User: A histidine sits in a helix at this site, near a mix of hydrophobic side chains and glycine-containing loops. The target is a glycosyl-hydrolase 97 C-terminal oligomerisation domain-containing protein, and the binder is an 83-residue minibinder.

Target sequence: MHFAERRGDTTWAHQIASFAIFDSPLLTMAAHPQAVLDNPAADVIKSIPAVWDETIVLPVSGIGELAIFARRTGEVWFLAAMCGPRARTIQVPLSFLGNAQYKASLVRDDKQKADAVVLENKTVQRSDSLTIEMTDGGGFVGRFVAWASRP

Starting binder: SKIEEAKKLVKKVKNLKDYIKVVAILFEFLQEFYEKGDKKSVDELKDIFRDFLKDKEDYFEEAKKNPEVQAIILKYQFLVQFN

Co-folded model of the target and the binder:
């Protein structure tokens, strides 16, 4: 049995999220290097580190339904979600962020096409919440880079 | 073999600390089998893991309050569901 036989049940956003959730990239064999480079989210994917300084399992996670982790490397945060077989919409407080403004690079499910993503860039802070809509077998990744803003 | 070791480990669990340790070890073995493409071992270990969780429900309910165990269980569920 190859992992590839089951990849059609997950979206590209789910597979990208798996890079940030699992500590073994070989478990995520659905994403070929060429497919990753052609992916509009390539910059986010390439920035996912091999080693994390902090991991938080967010309490909205549910066994068999939703895995959502906030993980930090240096001052950069990643929020990664893998959705189960049933689509979900969740509200995620950004209270895991430090006390700064962040540039958020968000990789979302494309509702029309499982092998595509929707990119969103925005400025956020720890008092904000994100609405994350995930399709069947969907996912989400957000990269949050602190912005040195002085008045 | 790691399958035989897994069978031995699940039988020796006497307390919560043992349970948590064995959950982590079983997950490490499962990841290893997936990485190698060893489907037969994956299937065997899935059965062992499932039976272990079912047979130790009181330990499972207590252990899942540990964030490290919760993370392992979440990853396990997605690994077997979609791979």
């Amino acid at each position: 049995m190859h992992f590839a036989e089951r990849r059609g049940d997950t979206t590209w956003a789910h597979q990208i999220a798996s890079f940030a959730i699992f500590d073994s990239p070989l478990l995520t064999m659905a994403a070929h290097p060429q497919a990753v480079l052609d992916n509009p989210a390539a910059d986010v994917i390439k920035s996912i580190p091999a080693v994390w300084d902090e991991t938080i399992v967010l309490p909205v996670s549910g066994i068999g339904e939703l895995a959502i982790f906030a993980r930090r490397t240096g001052e950069v945060w990643f929020l990664a979600a893998m959705c189960g077989p049933r689509a979900r919409t969740i509200q995620v407080p950004l209270s895991f962020l430090g006390n700064a403004q962040y540039k958020a690079s968000l990789v979302r499910d494309d509702k029309q096409k499982a092998d595509a993503v929707v990119l969103e860039n925005k400025t956020v802070q720890r008092s904000d919440s994100l609405t994350i809509e995930m399709t069947d077998g969907g996912g989400f990744v957000g990269r949050f880079v602190a912005w040195a803003s002085r008045p | 073999s790691k399958i035989e070791e897994a069978k031995k480990l699940v039988k020796k669990v006497k307390n919560l600390k043992d349970y948590i340790k064995v959950v982590a070890i079983l997950f490490e073995f499962l990841q290893e089998f997936y990485e190698k493409g060893d489907k037969k071992s994956v299937d065997e270990l899935k059965d062992i893991f499932r039976d272990f969780l079912k047979d130790k429900e009181d330990y499972f309910e207590e252990a899942k309050k540990n964030p490290e165990v919760q993370a392992i269980i979440l990853k396990y569920q997605f690994l077997v569901q979609f791979n």

How do they meet?

Advisor: Every structure and binding effect described here is computed rather than measured. That histidine, target H14, touches F78 and F82 on the binder's fourth helix. This helix also reaches target F22, I63 and F69, while the second helix meets target F22, S24 and L27. Each variant is compared with the template, meaning the best design so far.

User: Binder P67, in helix 4, only grazes target V57. Is P67Q good or bad for binding?

Advisor: Good, by prediction, and it enters the template. Q67 brushes target T55, I56 and V57, while binder Q70 gains contact with V57 and binder Q81 leaves target P85. Proline lacks the backbone NH used in helical hydrogen bonds, so replacing it may help the helix settle.

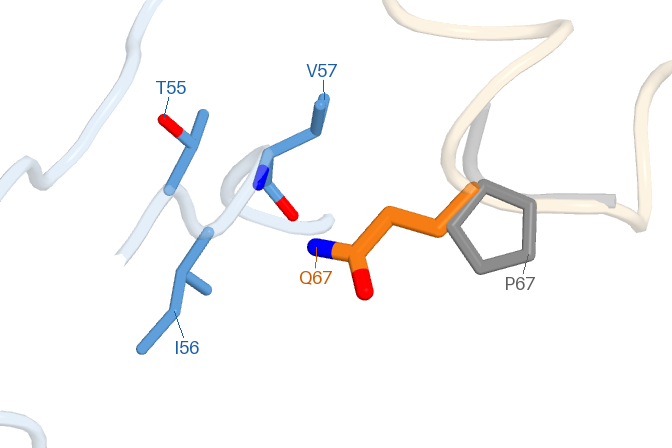
P67Q beside target T55, I56 and V57, with the old side chain gray, the new one orange and target residues blue. These views use one predicted model apiece and draw its polar contacts as dashes; the text counts only contacts that most of the models share.

User: Binder Q70 rests on target V57, and N83, at the binder's tail, skims target R7. How does Q70M/N83E fare against the template?

Advisor: It is predicted to fare far worse. No reliable bound arrangement emerges, so contacts cannot explain the loss or separate the two substitutions.

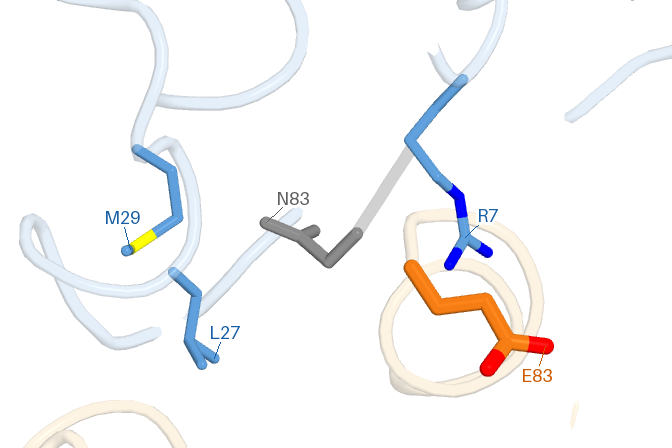
N83E overlaid on the template's pose, with target R7, L27 and M29.

User: Binder F60, in helix 3, lightly touches target I63. Is F60E expected to increase affinity?

Advisor: No; little change is expected, and the template keeps F60. Glutamate still grazes I63. Binder Q81 regains target P85, while binder E35 and L74 lose target L26 and A67 respectively. The ring seems to contribute little at this stage.

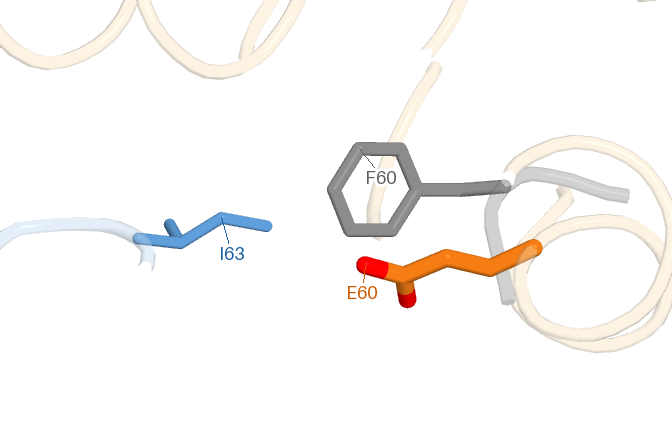
F60E next to target I63.

User: Binder Q67 brushes target T55, I56 and V57, and binder L79 lies against target F22. Good or bad for binding: Q67L/L79E?

Advisor: Very bad, in the prediction, with no dependable placement of the binder. A charge beside the F22 ring could be costly, but the substitution at 67 may also contribute.

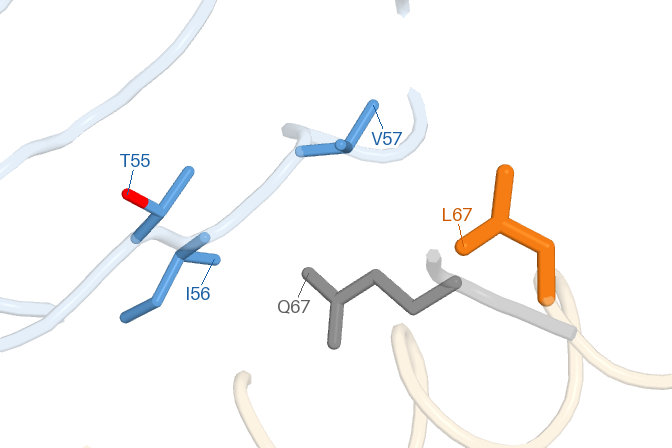
Q67L superimposed on the template's pose, near target T55, I56 and V57.

User: Binder F82 contacts target T10 and H14, and binder N83 just reaches target R7. How does F82Y/N83S compare with the template?

Advisor: It fares about equally in the model and is not kept. Y82 holds the same partners, and S83 grazes target R6. Tyrosine preserves the aromatic ring, which probably explains the tolerance.

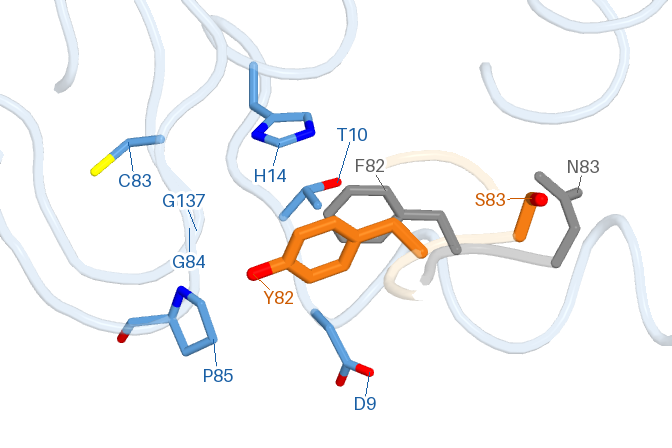
F82Y/N83S with target residues including D9, T10, H14 and G84.

User: Binder E35, in helix 2, hydrogen-bonds to target S24 and touches L26. Binder F78 nestles among target H14, L66, A67, M82, C83 and G84. Is E35P/F78Y expected to raise affinity?

Advisor: No; a large decrease is expected, and the binding position becomes uncertain. Proline could disrupt helix 2 and cannot make that hydrogen bond, while tyrosine brings a hydroxyl into a largely nonpolar pocket. Either might be responsible.

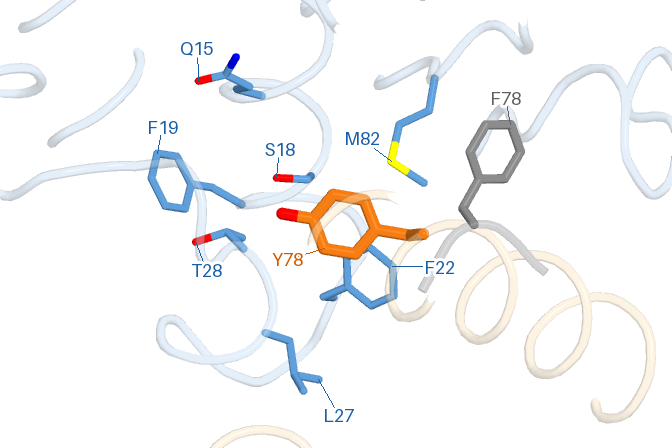
F78Y overlaid on the template's pose, with target residues including S18, F22 and M82.

User: Binder A71 sits against target F69, while binder V80 has no lasting target contact. Is A71I/V80E good or bad for binding?

Advisor: It is predicted to be very bad, leaving no trustworthy complex. Isoleucine may be too bulky where alanine fits against the ring, though an indirect effect of V80E remains possible.

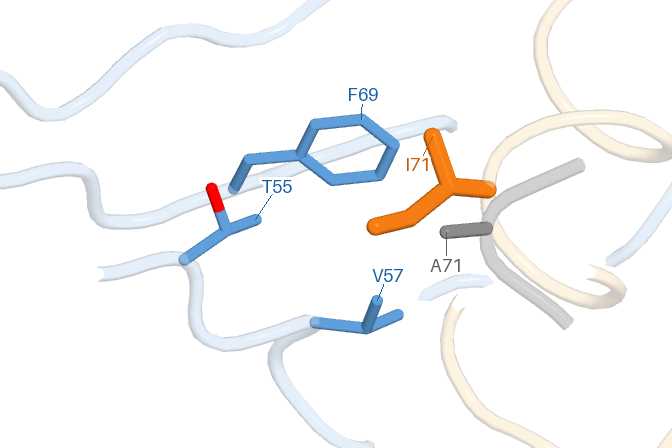
A71I near target T55, V57 and F69.

User: Binder Q67 makes only glancing contact with target T55, I56 and V57. How does Q67H fare?

Advisor: It fares worse in the prediction, so Q67 stays. Histidine presses against I56 and V57 and hydrogen-bonds to the V57 backbone. Binder Q81 regains target P85, but binder Q70 loses V57. These contacts do not clearly explain the decline, and they show that an added hydrogen bond need not improve a design.

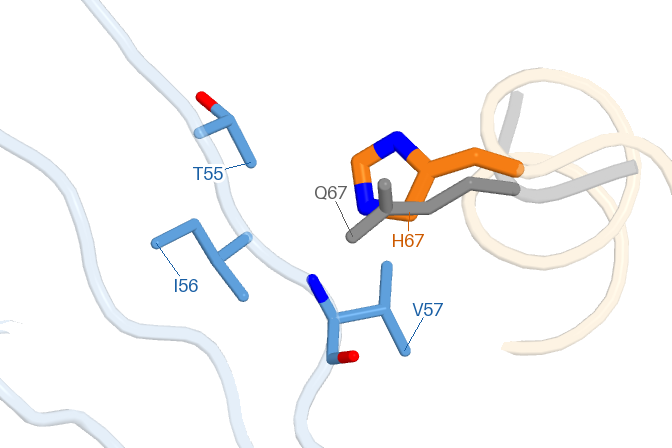
Q67H alongside target T55, I56 and V57.

User: Binder K75 lies along target I21 and F22 and forms a salt bridge with D23. Is K75L expected to increase affinity?

Advisor: No; a large decrease is expected, with no convincing docked structure. Lysine offers both a hydrocarbon stem for the nonpolar residues and a positive tip for D23. Leucine is shorter, branched and uncharged, so it probably cannot serve both roles.

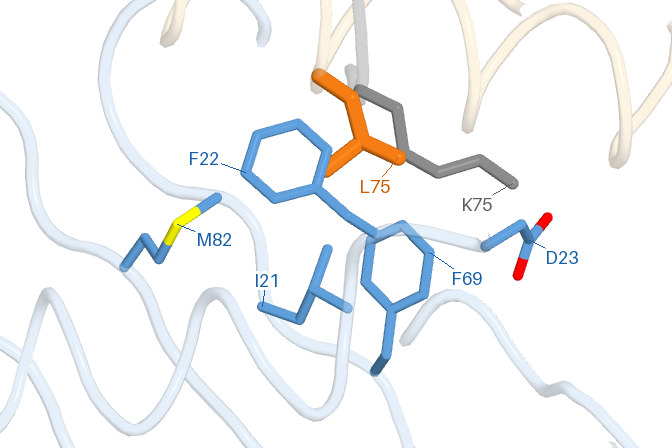
K75L with target I21, F22, D23, F69 and M82.

User: Binder L74 contacts target S61, I63, A67 and F69, and binder L79 meets target F22. Good or bad for binding: L74E/L79Q?

Advisor: Very bad, as modelled, and the binder finds no clear seat. Both leucines become polar, and burying a carboxylate at 74 looks costly, but this variant cannot apportion the loss.

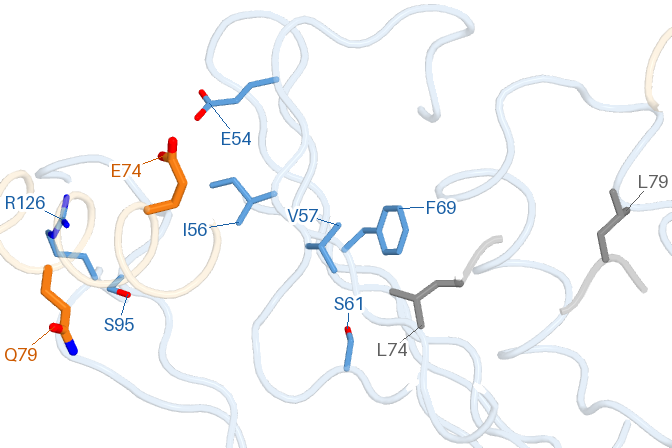
L74E/L79Q placed on the template's pose, with target residues including V57, S61 and F69.

User: Binder F78 fills the pocket by target H14 and M82, and binder L79 leans on target F22. How does F78S/L79F fare?

Advisor: Far worse, by prediction, without a reliable interface to inspect. Serine would leave much of the pocket empty, and a ring at 79 might crowd F22, though neither effect is isolated.

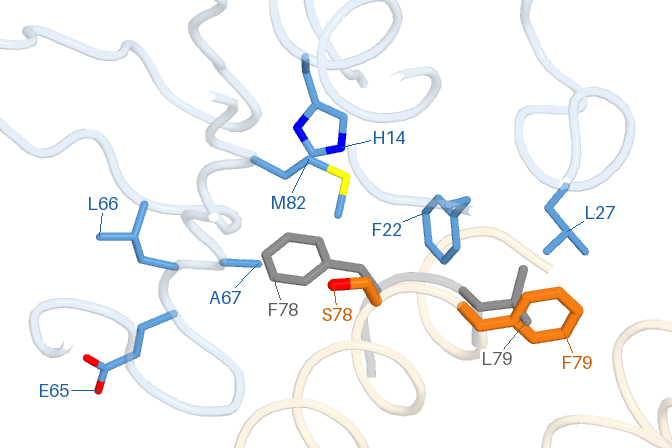
F78S/L79F overlaid on the template's pose, with target residues including H14, F22 and M82.

User: Binder F60 skims target I63, and binder K75 spans target I21, F22 and D23. Is F60I/K75L expected to improve affinity?

Advisor: No; a steep drop is expected, and the binder's placement is unresolved. K75L does this alone, so the result says little about F60I.

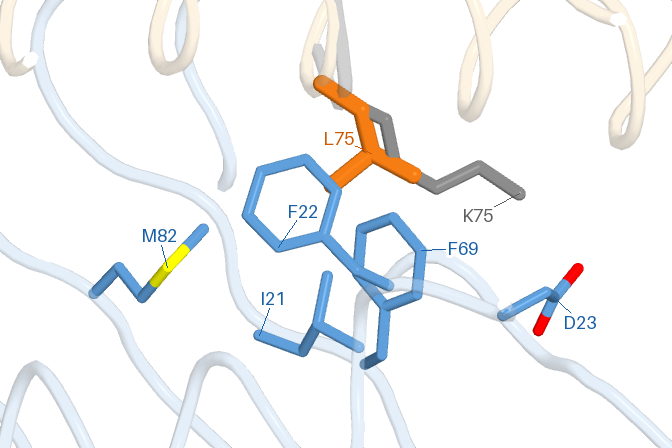
K75L in the paired variant, near target I21, F22 and D23.

User: Binder E35 hydrogen-bonds to target S24 and touches L26, while binder K75 pairs with target D23 beside I21 and F22. Is E35Q/K75F good or bad for binding?

Advisor: The prediction is very bad, again with no settled complex. Phenylalanine, like leucine, cannot form the salt bridge. That fits a need for lysine at 75, although E35Q may share the blame.

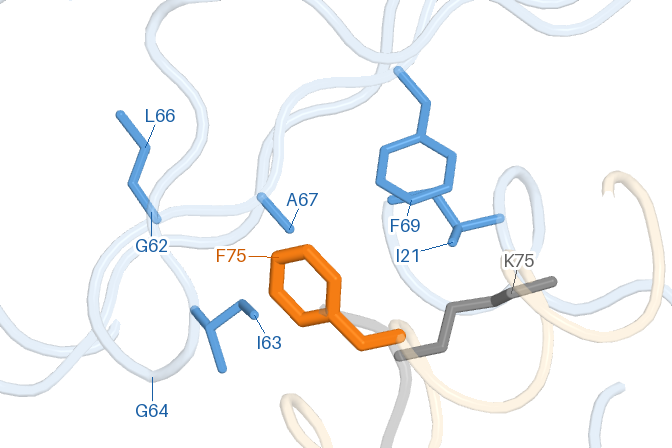
K75F with target residues including I21, I63, A67 and F69.

User: Binder I73 rests on target I63, and binder F82 on target T10 and H14. How does I73Y/F82Y fare against the template?

Advisor: It is predicted to fare better, and both substitutions carry forward. Y73 keeps I63, and Y82 adds target R7 to its partners. Binder L74 and Q77 now reach target G62 and G64 respectively, suggesting a closer fit along that loop. The earlier neutral result for F82Y/N83S hints that Y73 matters, but neither tyrosine is tested alone.

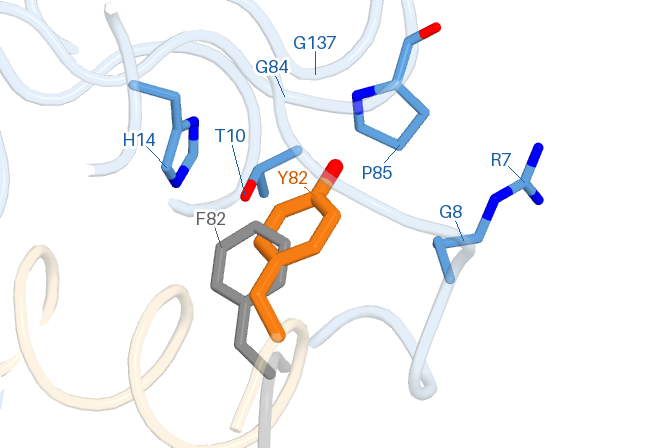
F82Y among target residues including R7, T10 and H14.

User: Binder L79 still lies against target F22. Is L79Q alone expected to increase affinity?

Advisor: No; a large decrease is expected. Glutamine still touches F22, but binder F27, in helix 2, loses its contact with that ring. Reduced nonpolar cover for F22 may be costly in this template.

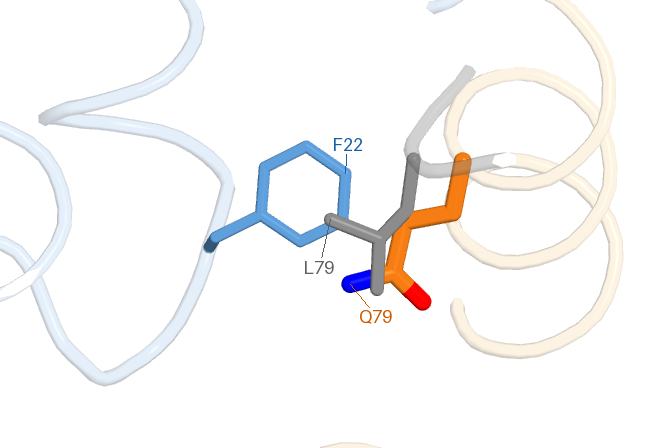
L79Q beside target F22.

User: Binder Q70 now only grazes target V57, and binder L79 contacts target F22. Good or bad for binding: Q70W/L79Q?

Advisor: Good, by prediction, and both enter the template. W70 lies against target V57 and I63, Q79 keeps F22, and binder Q81 gains target G64. Since L79Q alone is strongly unfavorable, the credit goes to Q70W. Its broad ring probably bridges the target's strand and loop well enough to outweigh any cost at 79.

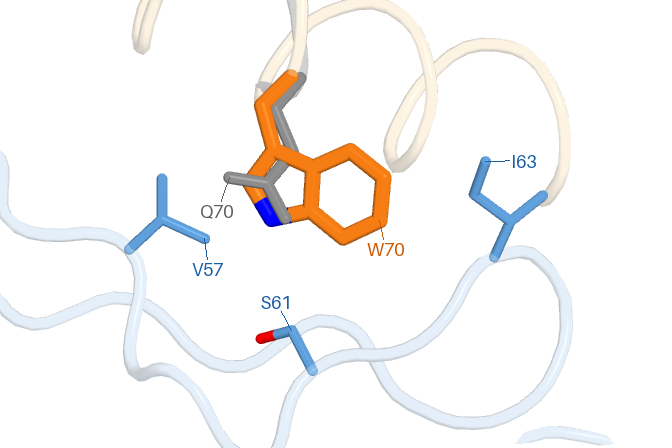
Q70W with target V57, S61 and I63.

User: Binder Y82 now contacts target D9, T10, H14 and G84. How does Y82H fare?

Advisor: Far worse in the model, with no dependable bound structure, so Y82 stays. Histidine's smaller, more polar ring probably covers this patch less well than phenylalanine or tyrosine.

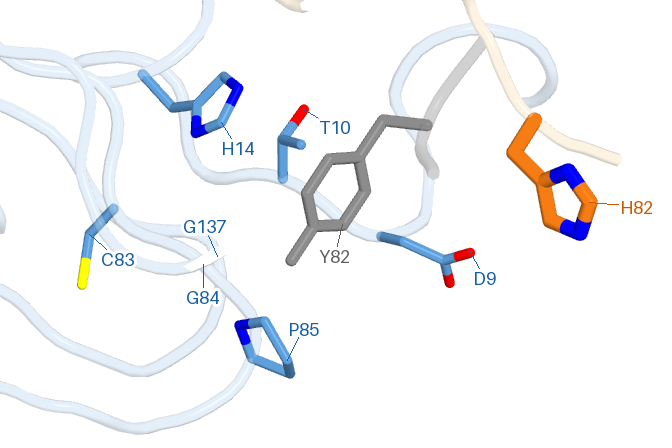
Y82H superimposed on the template's pose, with target residues including D9, T10, H14 and G84.

User: Which design is best overall, and what does this target want from a binder?

Advisor: The best carries P67Q/Q70W/I73Y/L79Q/F82Y. It is predicted to be far better than the start, with a confidently modelled interface.

Final binder: SKIEEAKKLVKKVKNLKDYIKVVAILFEFLQEFYEKGDKKSVDELKDIFRDFLKDKEDYFEEAKKNQEVWAIYLKYQFQVQYN

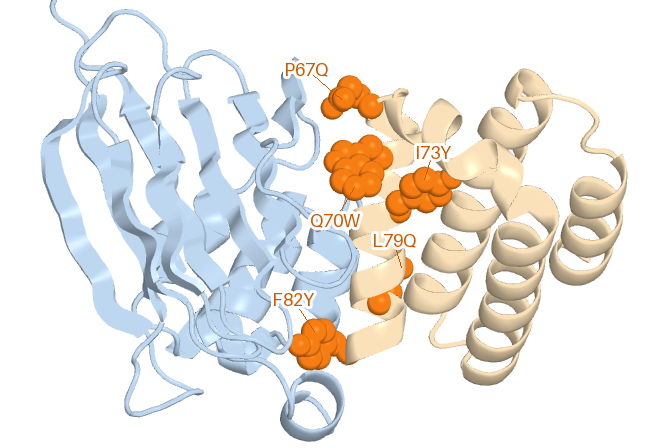
The whole final complex, with the target pale blue, the binder pale orange and side chains that differ from the start as orange spheres.

The predictions favor an interface carried by binder helix 4. The clearest evidence supports tryptophan at 70 across target V57 and I63, lysine at 75 reaching past target F22 to D23, and phenylalanine or tyrosine at 82 against target H14. At binder position 67, glutamine is preferred to proline or histidine.

Paired substitutions give weaker support for a small residue at 71 against target F69, tyrosine at 73 and leucine at 74 along the target's I63 loop, and phenylalanine at 78 in the pocket by target H14 and M82. Binder Q77 and Q81 also line that loop, with Q81 hydrogen-bonding to the backbone of target G64.

The predictions argue against a hydrophobic replacement for binder K75 or histidine at 82 and, less certainly, against bulk at 71, negative charge at 74 or 79, a hydroxyl at 78 and proline at 35. Glutamine at 79 is tolerated only alongside W70 among these variants, and W70 with the original leucine remains untested.